Nanobody swaps against a peptidase M4 protein

The target is Propeptide, PepSY and peptidase M4, from Saccharophagus degradans, possibly just one domain of it.

Target sequence: MKTLTLLVSMGALCISLQTMAENHKVGATLNKKQALPISEIPANVLAAIKPLAPDLAIAQAEKEWKHGNVYIDVEGTLPNGQEIEFDLLQTGNTWQVVEVQRDLMWEATPQNVRDALVADSPKFKAKRIIESVQHGQNITVYEFYSVDADGKESRKEVKVEAGKAEVLQKEWQH

Starting nanobody, numbered sequentially along the chain: QVQLVESGGGLVQAGGSLRLSCAASGSIFGAVLMGWYRQAPGKQRELVAAIIGRSELEYADSVKGRFTLSRDNAKNTVYLQMNSLKPEDTAVYYCNVWKRGNYWGQGTQVTVSS

The predicted pose of the binder on its target:
């Protein structure tokens, strides 16, 4: 491994704010994550997860404030050892699962997704595959990660919407 | 956002040992890469040891048999046990975690005197 200064993508947003708009909400726009002890996970969060993963072995949880919303992220493993994460959005007094991320093996990845990746990037060898279901939106994003012998990182994403697999040109915004 | 804080560096005689710790402010569950890089003065940063994917371990040839990488997911912490240290191991050691975002620690100095 030679150089470490990888290109810093510059997602530069130069916001010269001139806010012609009025004042913005302070506090509600600050993003924050905080560990949530397993014993403090609300019962209705667990109840929302149970139909999706009745045998989840919970490993940890976090509470997240993002864009004025409150989320709880619950992470754990299924009986087969598969890693999985549930992201829940607070709506009033309830919690809704809005994203489910699970670790997949290549053979468990849908054929149309695998075909799209291979056609786009035939030399890409995934070291980790994450399925990210945008729950309630009929969209699933498959994230493919690779690290070569030099430590060079690469990432590919395939979106499935309405049964169609499409390799994304820009990273999915979660 | 994940912040990484390294600790455990310092000055040690050749042949000695150090244990580096990297505590993450957020979950390292599901990370694609967790590990340690180092940079000696005037040199490029290089991989020392990493866990890739679920459990694949990679070590630089120069440290194999002397360094051991491990993690404690419950504590969101990655450890590097460094034994049989040599003067050429002198460097700033950086923790790296790649989980959707790519995060680096501030670095901890390791100095091995002959």
């Amino acid at each position: 491994m030679k150089t470490l200064t990888l290109l810093v993508s510059m997602g530069a947003l130069c916001i010269s704010l001139q806010t012609m708009a009025e004042n913005h909400k302070v506090g509600a726009t600050l993003n924050k994550k905080q560990a949530l002890p397993i014993s403090e996970i609300p019962a209705n969060v667990l109840a929302a997860i149970k139909p999706l993963a009745p045998d989840l072995a919970i490993a940890q949880a976090e509470k997240e404030w993002k864009h004025g919303n409150v989320y709880i992220d619950v992470e754990g493993t299924l009986p087969n050892g598969q890693e999985i994460e549930f992201d829940l959005l607070q709506t009033g007094n309830t919690w809704q699962v809005v994203e489910v991320q699970r670790d997949l093996m290549w053979e468990a990845t849908p054929q149309n997704v695998r075909d799209a990746l291979v056609a786009d990037s035939p030399k890409f060898k995934a070291k980790r595959i994450i399925e990210s279901v945008q729950h309630g939106q009929n969209i699933t994003v498959y994230e493919f990660y690779s690290v070569d012998a030099d430590g060079k990182e690469s990432r590919k994403e395939v979106k499935v919407e309405a049964g169609k697999a499409e390799v994304l040109q820009k990273e999915w915004q979660h | 956002q994940v912040q990484l804080v390294e600790s455990g560096g310092g000055l040690v005689q050749a042949g000695g040992s150090l244990r580096l710790s990297c505590a993450a402010s957020g979950s390292i569950f599901g990370a694609v890469l967790m590990g340690w890089y180092r940079q000696a003065p005037g040199k490029q940063r290089e991989l020392v040891a990493a866990i890739i994917g679920r459990s694949e371990l990679e070590y630089a040839d120069s440290v194999k048999g002397r360094f051991t990488l491990s993690r404690d997911n419950a504590k969101n912490t990655v450890y590097l046990q460094m034994n049989s240290l040599k003067p050429e191991d002198t460097a700033v050691y950086y923790c790296n975690v790649w989980k959707r975002g790519n995060y680096w620690g501030q670095g901890t100095q390791v100095t091995v005197s002959s």

None of these binders has been made or tested, so every structure and binding effect is a computed prediction.

Trial 1. True or false: W98F, in CDR3, changes binding very little from the starting design, our first baseline. Prediction: false, binding deteriorates. The binder's Trp98 rests against the target's Glu153. With the smaller phenylalanine ring, the binder cannot be placed reliably, so aromatic character alone does not appear to be enough.

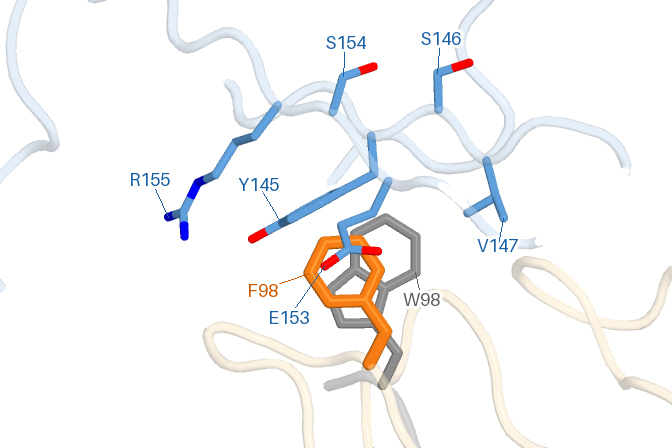
W98F near the target's Tyr145, Val147 and Glu153, with the old side chain gray, the new one orange and target residues blue. Dashes in these pictures mark polar contacts in a single prediction; the text counts only contacts that most of the models share.

Trial 2. With F29L, in CDR1, does the binder become less sticky? Prediction: yes, less sticky. Its Phe29 lies against the target's Glu75 and Glu83, and the variant's position is uncertain. Leucine may give up the ring's contact while offering these acidic neighbors nothing polar in return.

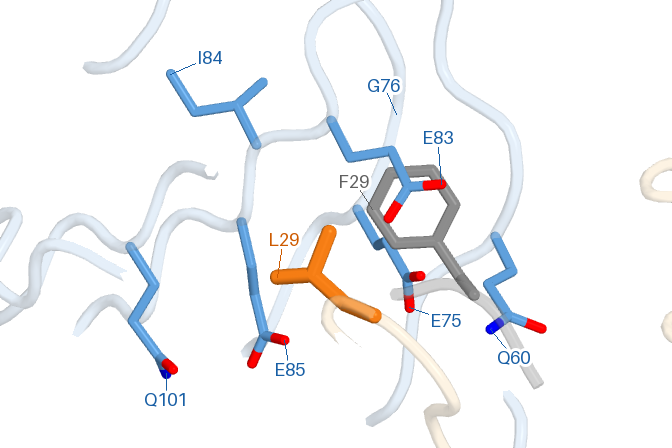
F29L with the target's Gln60, Glu75 and Glu83.

Trial 3. Should G26S, also in CDR1, increase affinity? Prediction: no, a decrease is expected. The binder's Gly26 only grazes the target's Glu62, and serine yields no dependable model of the complex. So light a contact explains little, though the loop may need glycine's flexibility.

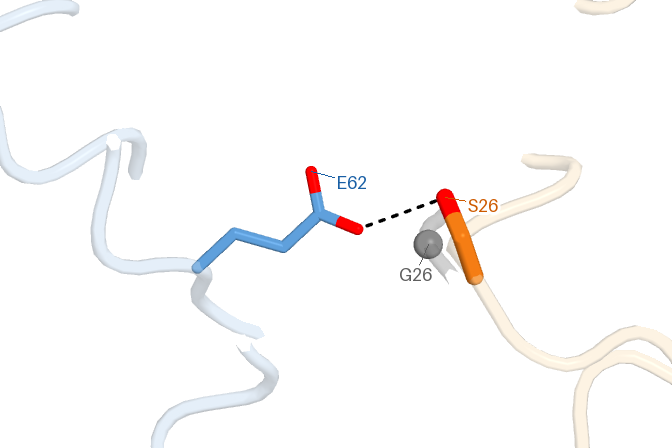
G26S beside the target's Glu62.

Trial 4. Imagine the baseline with only G53A, in CDR2. How does its affinity compare? Prediction: it is lower. The binder's Gly53 brushes the target's Lys127 and Arg128, and with alanine the binding arrangement is unclear. Even a methyl group might crowd this spot or strain the turn.

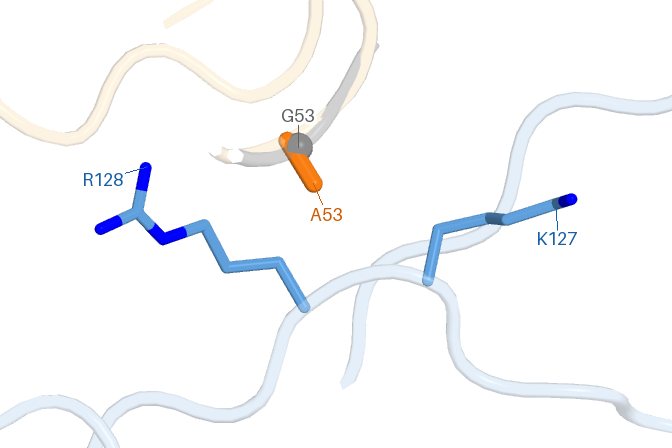
G53A, laid onto the baseline's pose, near the target's Lys127 and Arg128.

Trial 5. Does F29R hurt binding? Prediction: no, it helps. Where the binder's Phe29 leans on the target's Glu75 and Glu83, Arg29 hydrogen-bonds to the target's Gln60. The binder shifts, bringing its framework Leu47 against the target's Gly151 and its Trp98 against the target's Ser154. A long, positive hydrogen-bond donor plausibly suits this polar, acidic patch, although the repositioning may also contribute. F29R joins the baseline.

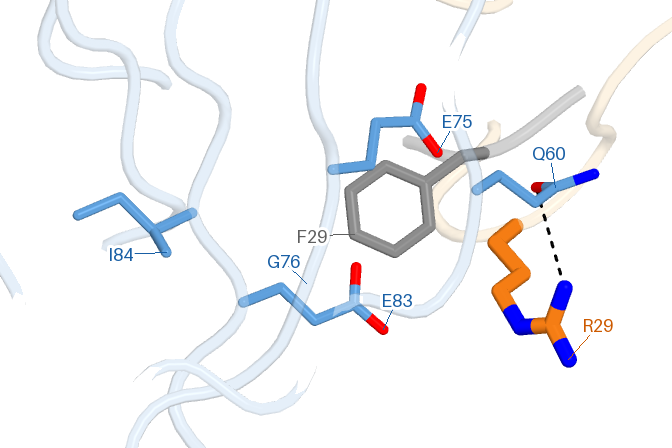
F29R with the target's Gln60, Glu75 and Glu83.

Trial 6. What is the verdict on I52T, in CDR2? Prediction: strongly detrimental. The binder's Ile52 nestles against the target's Lys127 and Val147, whereas the threonine variant has no trustworthy placement. Threonine keeps the branching but is shorter and polar, probably a poor match for valine and the hydrocarbon stem of lysine.

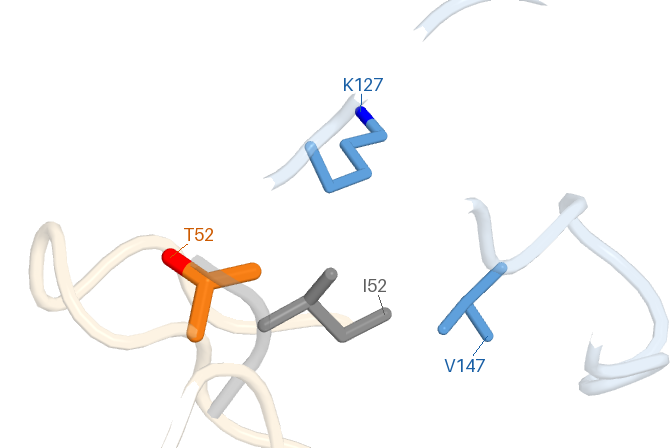
I52T, laid onto the baseline's pose, with the target's Lys127 and Val147.

Trial 7. True or false: R100Q, in CDR3, makes little difference to binding. Prediction: false, binding weakens. The binder's Arg100 forms salt bridges with the target's Glu99 and Glu143 and a hydrogen bond with its Gln101, despite the like charge of the target's Arg155 nearby. Neutral glutamine cannot form those bridges, which may be why the complex becomes poorly defined.

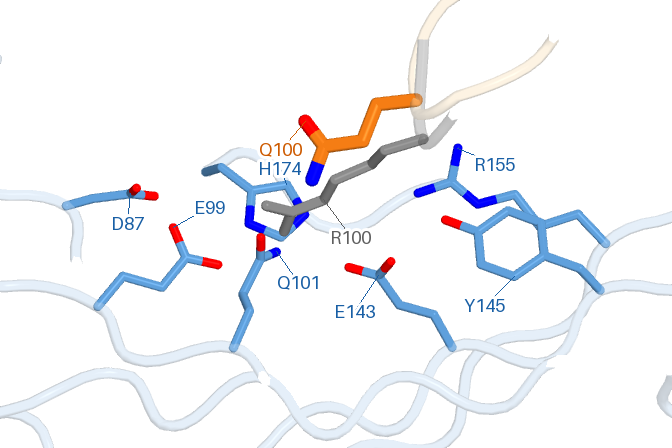
R100Q among the target's Glu99, Gln101, Glu143 and Arg155.

Trial 8. Does K99E, in CDR3, make the binder less sticky? Prediction: yes, its grip loosens. The binder's Lys99 pairs with the target's Glu75, while the new glutamate pairs with the target's Lys33. The binder also gains a backbone hydrogen bond from Gln1 to the target's Asn31 and a salt bridge from Arg29 to the target's Glu83, but its Arg100 now sits near the target's positive Lys66. The new attractions apparently do not cover the costs.

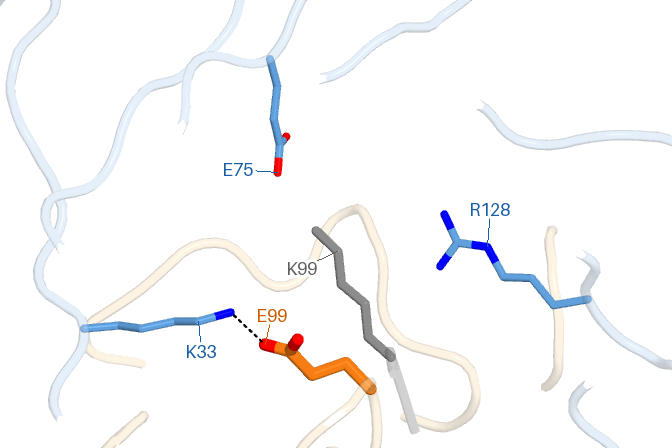
K99E with the target's Lys33, Glu75 and Arg128.

Trial 9. Is W98K expected to raise affinity? Prediction: no, it stays about the same. In this baseline, the binder's Trp98 spreads across the target's Tyr145, Val147, Glu153, Ser154 and Arg155. Lys98 keeps contact with Glu153 and hydrogen-bonds to the backbone of the target's Gly151.

As the binder shifts, its Arg29, Val32 and Leu33 gain contacts with the target's Glu83, Val147 and Gly151, respectively, while its Leu47 loses Gly151 and its Asn102 loses a hydrogen bond to Glu153. The exchange seems even, perhaps because lysine, like tryptophan and unlike phenylalanine, can donate a hydrogen bond. The baseline keeps Trp98.

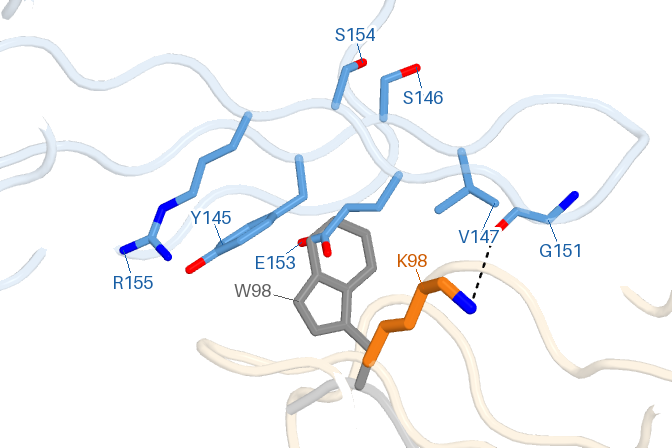
W98K with the target's Tyr145, Val147, Gly151 and Glu153.

Trial 10. Suppose the only change is G30V, in CDR1. Where does affinity stand? Prediction: roughly unchanged. The backbone of the binder's Gly30 hydrogen-bonds to the target's Arg128. Valine instead presses against the target's Glu83 and Arg128, and the binder moves. There seems to be room for a side chain, but this nonpolar one brings no net benefit and is not kept.

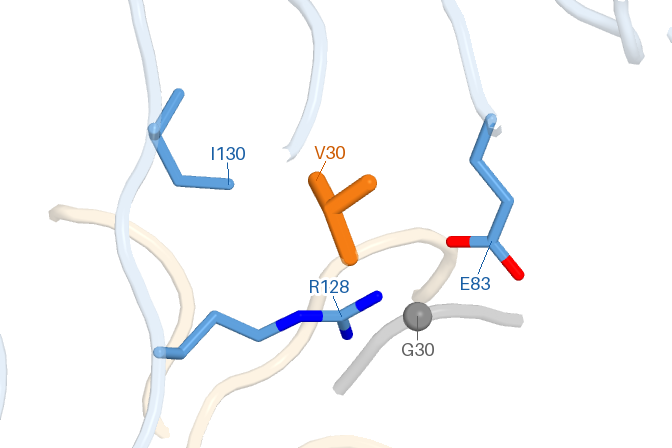
G30V near the target's Glu83, Arg128 and Ile130.

Trial 11. Does G30K help or hurt binding? Prediction: it helps. In place of glycine's backbone bond to the target's Arg128, the binder's Lys30 makes salt bridges with the target's Glu75 and Glu85 and lies along its Gln101 and Ile130. The binder's Arg29 takes over the backbone bond to Arg128, bridges to Glu75 and settles against the target's Gln60.

The binder loses hydrogen bonds from Ser27 to Gln60 and from Tyr37 to the target's Gly151 backbone, along with Leu47's contact with Gly151. Since valine brings no gain, reach and positive charge probably tip the balance. G30K joins F29R in the baseline.

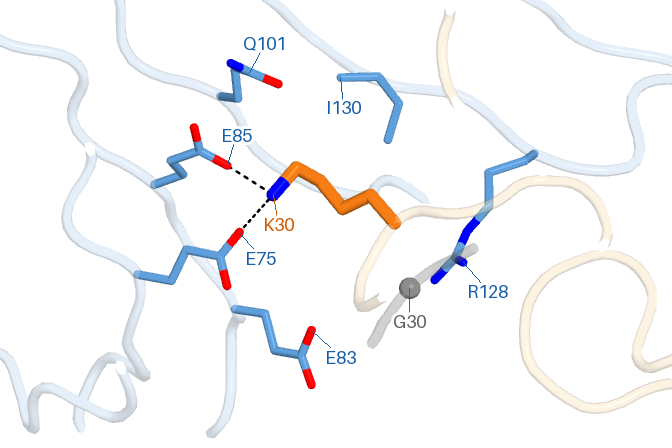
G30K with the target's Glu75, Glu85, Gln101 and Ile130.

Trial 12. How should we judge R100L? Prediction: very damaging. The binder's Arg100 now bridges to the target's Glu99 and Glu143, makes a backbone hydrogen bond with its Arg155, and both touches and hydrogen-bonds to its His174. Leucine leaves the binder's placement in doubt, plausibly because a hydrocarbon side chain cannot sustain that polar network.

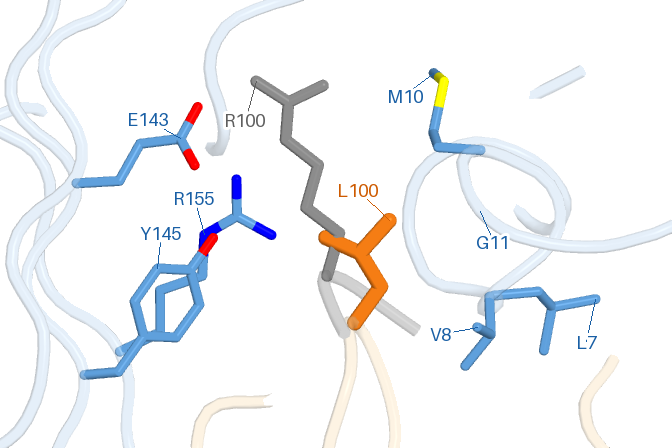
R100L with target residues including Met10, Glu143, Tyr145 and Arg155.

Trial 13. True or false: binding hardly changes with R54P, in CDR2. Prediction: false, it deteriorates sharply. The binder's Arg54 holds the target's Asp103 through a salt bridge and a hydrogen bond to its backbone, and rests on the target's Met105, though the positive Arg128 is close. With proline, no reliable complex emerges. It cannot make those bonds and may also distort the loop.

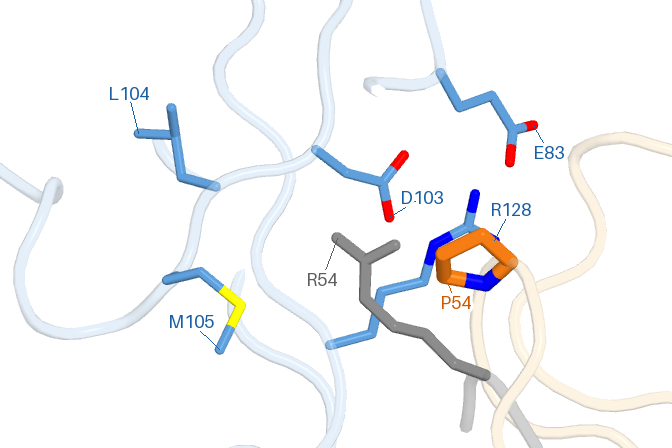
R54P near the target's Asp103, Met105 and Arg128.

Trial 14. Is the binder less sticky with R100K? Prediction: yes, much less. Lysine keeps the charge, yet in place of arginine's links to the target's Glu99, Glu143, Arg155 and His174, it only skims the target's Gln101 and Arg155. The binder shifts, its Arg29 no longer lies against the target's Gln60, and its Lys30 loses the target's Glu75 and Gln101. Together with glutamine and leucine, this suggests the site needs arginine's reach and broad guanidinium group as well as its charge.

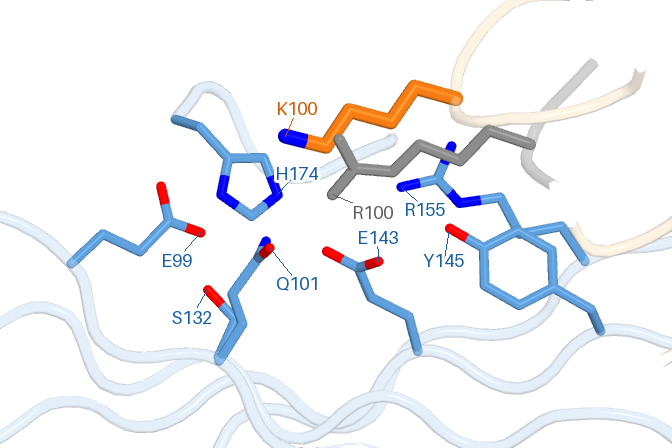
R100K among the target's Glu99, Gln101, Glu143, Arg155 and His174.

Trial 15. Should we expect higher affinity from E56K, in CDR2? Prediction: no, expect a large drop. The binder's Glu56 forms a salt bridge with the target's Lys127, and the variant cannot be positioned with any certainty. Reversing the charge likely turns attraction into repulsion.

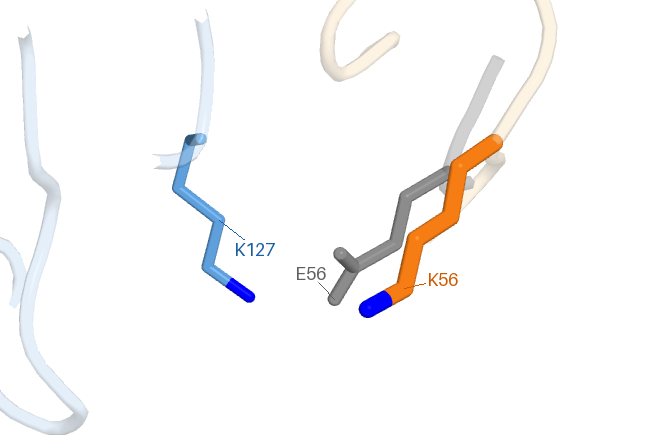
E56K, laid onto the baseline's pose, beside the target's Lys127.

Trial 16. Picture the baseline with N96G, in CDR3. How does affinity compare? Prediction: it is far lower. The binder's Asn96 has only marginal contact with the target's Glu153, yet glycine leaves the complex unresolved. That contact does not explain the loss, but glycine may loosen the base of the loop.

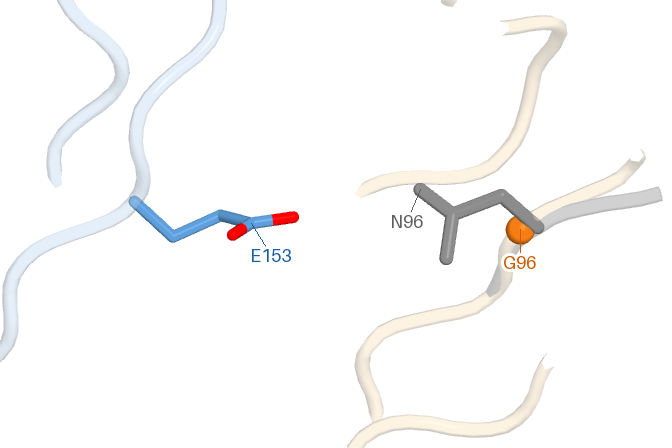
N96G near the target's Glu153.

Trial 17. Does binding suffer with E58N, in CDR2? Prediction: no, it improves. The binder's Glu58 has no persistent target contact. Asn58 lightly meets the target's Asp148 and Ala149, and the binder's Leu47 gains contact with the target's Asp150. Removing a negative charge near this acidic stretch may ease the approach. E58N is kept.

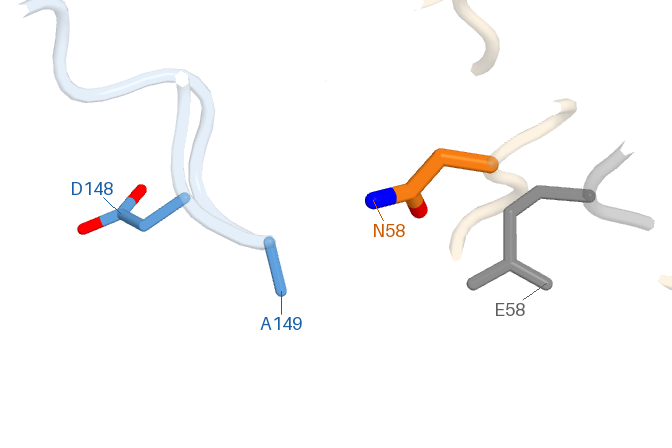
E58N with the target's Asp148 and Ala149.

The best design overall carries F29R, G30K and E58N. It is predicted to bind far better than the starting nanobody, and its interface is modelled with confidence.

Final sequence: QVQLVESGGGLVQAGGSLRLSCAASGSIRKAVLMGWYRQAPGKQRELVAAIIGRSELNYADSVKGRFTLSRDNAKNTVYLQMNSLKPEDTAVYYCNVWKRGNYWGQGTQVTVSS

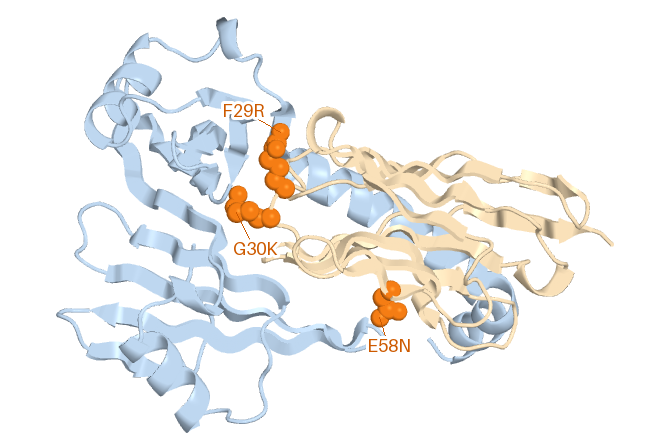
The final complex, with the target pale blue, the binder pale orange and side chains that differ from the start as orange spheres.

What does this target want from a binder? The predictions favor charges matched to each patch. In the binder's CDR1, that means long, positive side chains: Arg29 toward the target's Gln60 and Glu75, and Lys30 toward its Glu75 and Glu85. In CDR2, they favor Arg54 for the target's Asp103, an acidic Glu56 for its Lys127, and a neutral Asn58 near its Asp148 and Asp150. In CDR3, they favor arginine specifically at position 100, linking the target's Glu99, Glu143 and His174.

Nonpolar contact completes the modelled interface, with the binder's Val32, Leu33, Ile52 and Trp98 covering the target's Tyr145 and Val147. Position 52 seems to need hydrophobic bulk, while position 98 tolerates lysine, with a shift in pose, better than phenylalanine.

The predictions argue against replacing the binder's Arg100, reversing the charge at 56 or 99, and using leucine at 29, threonine at 52 or proline at 54. They also favor leaving its Gly26, Gly53 and Asn96 alone, even though these make little contact with the target.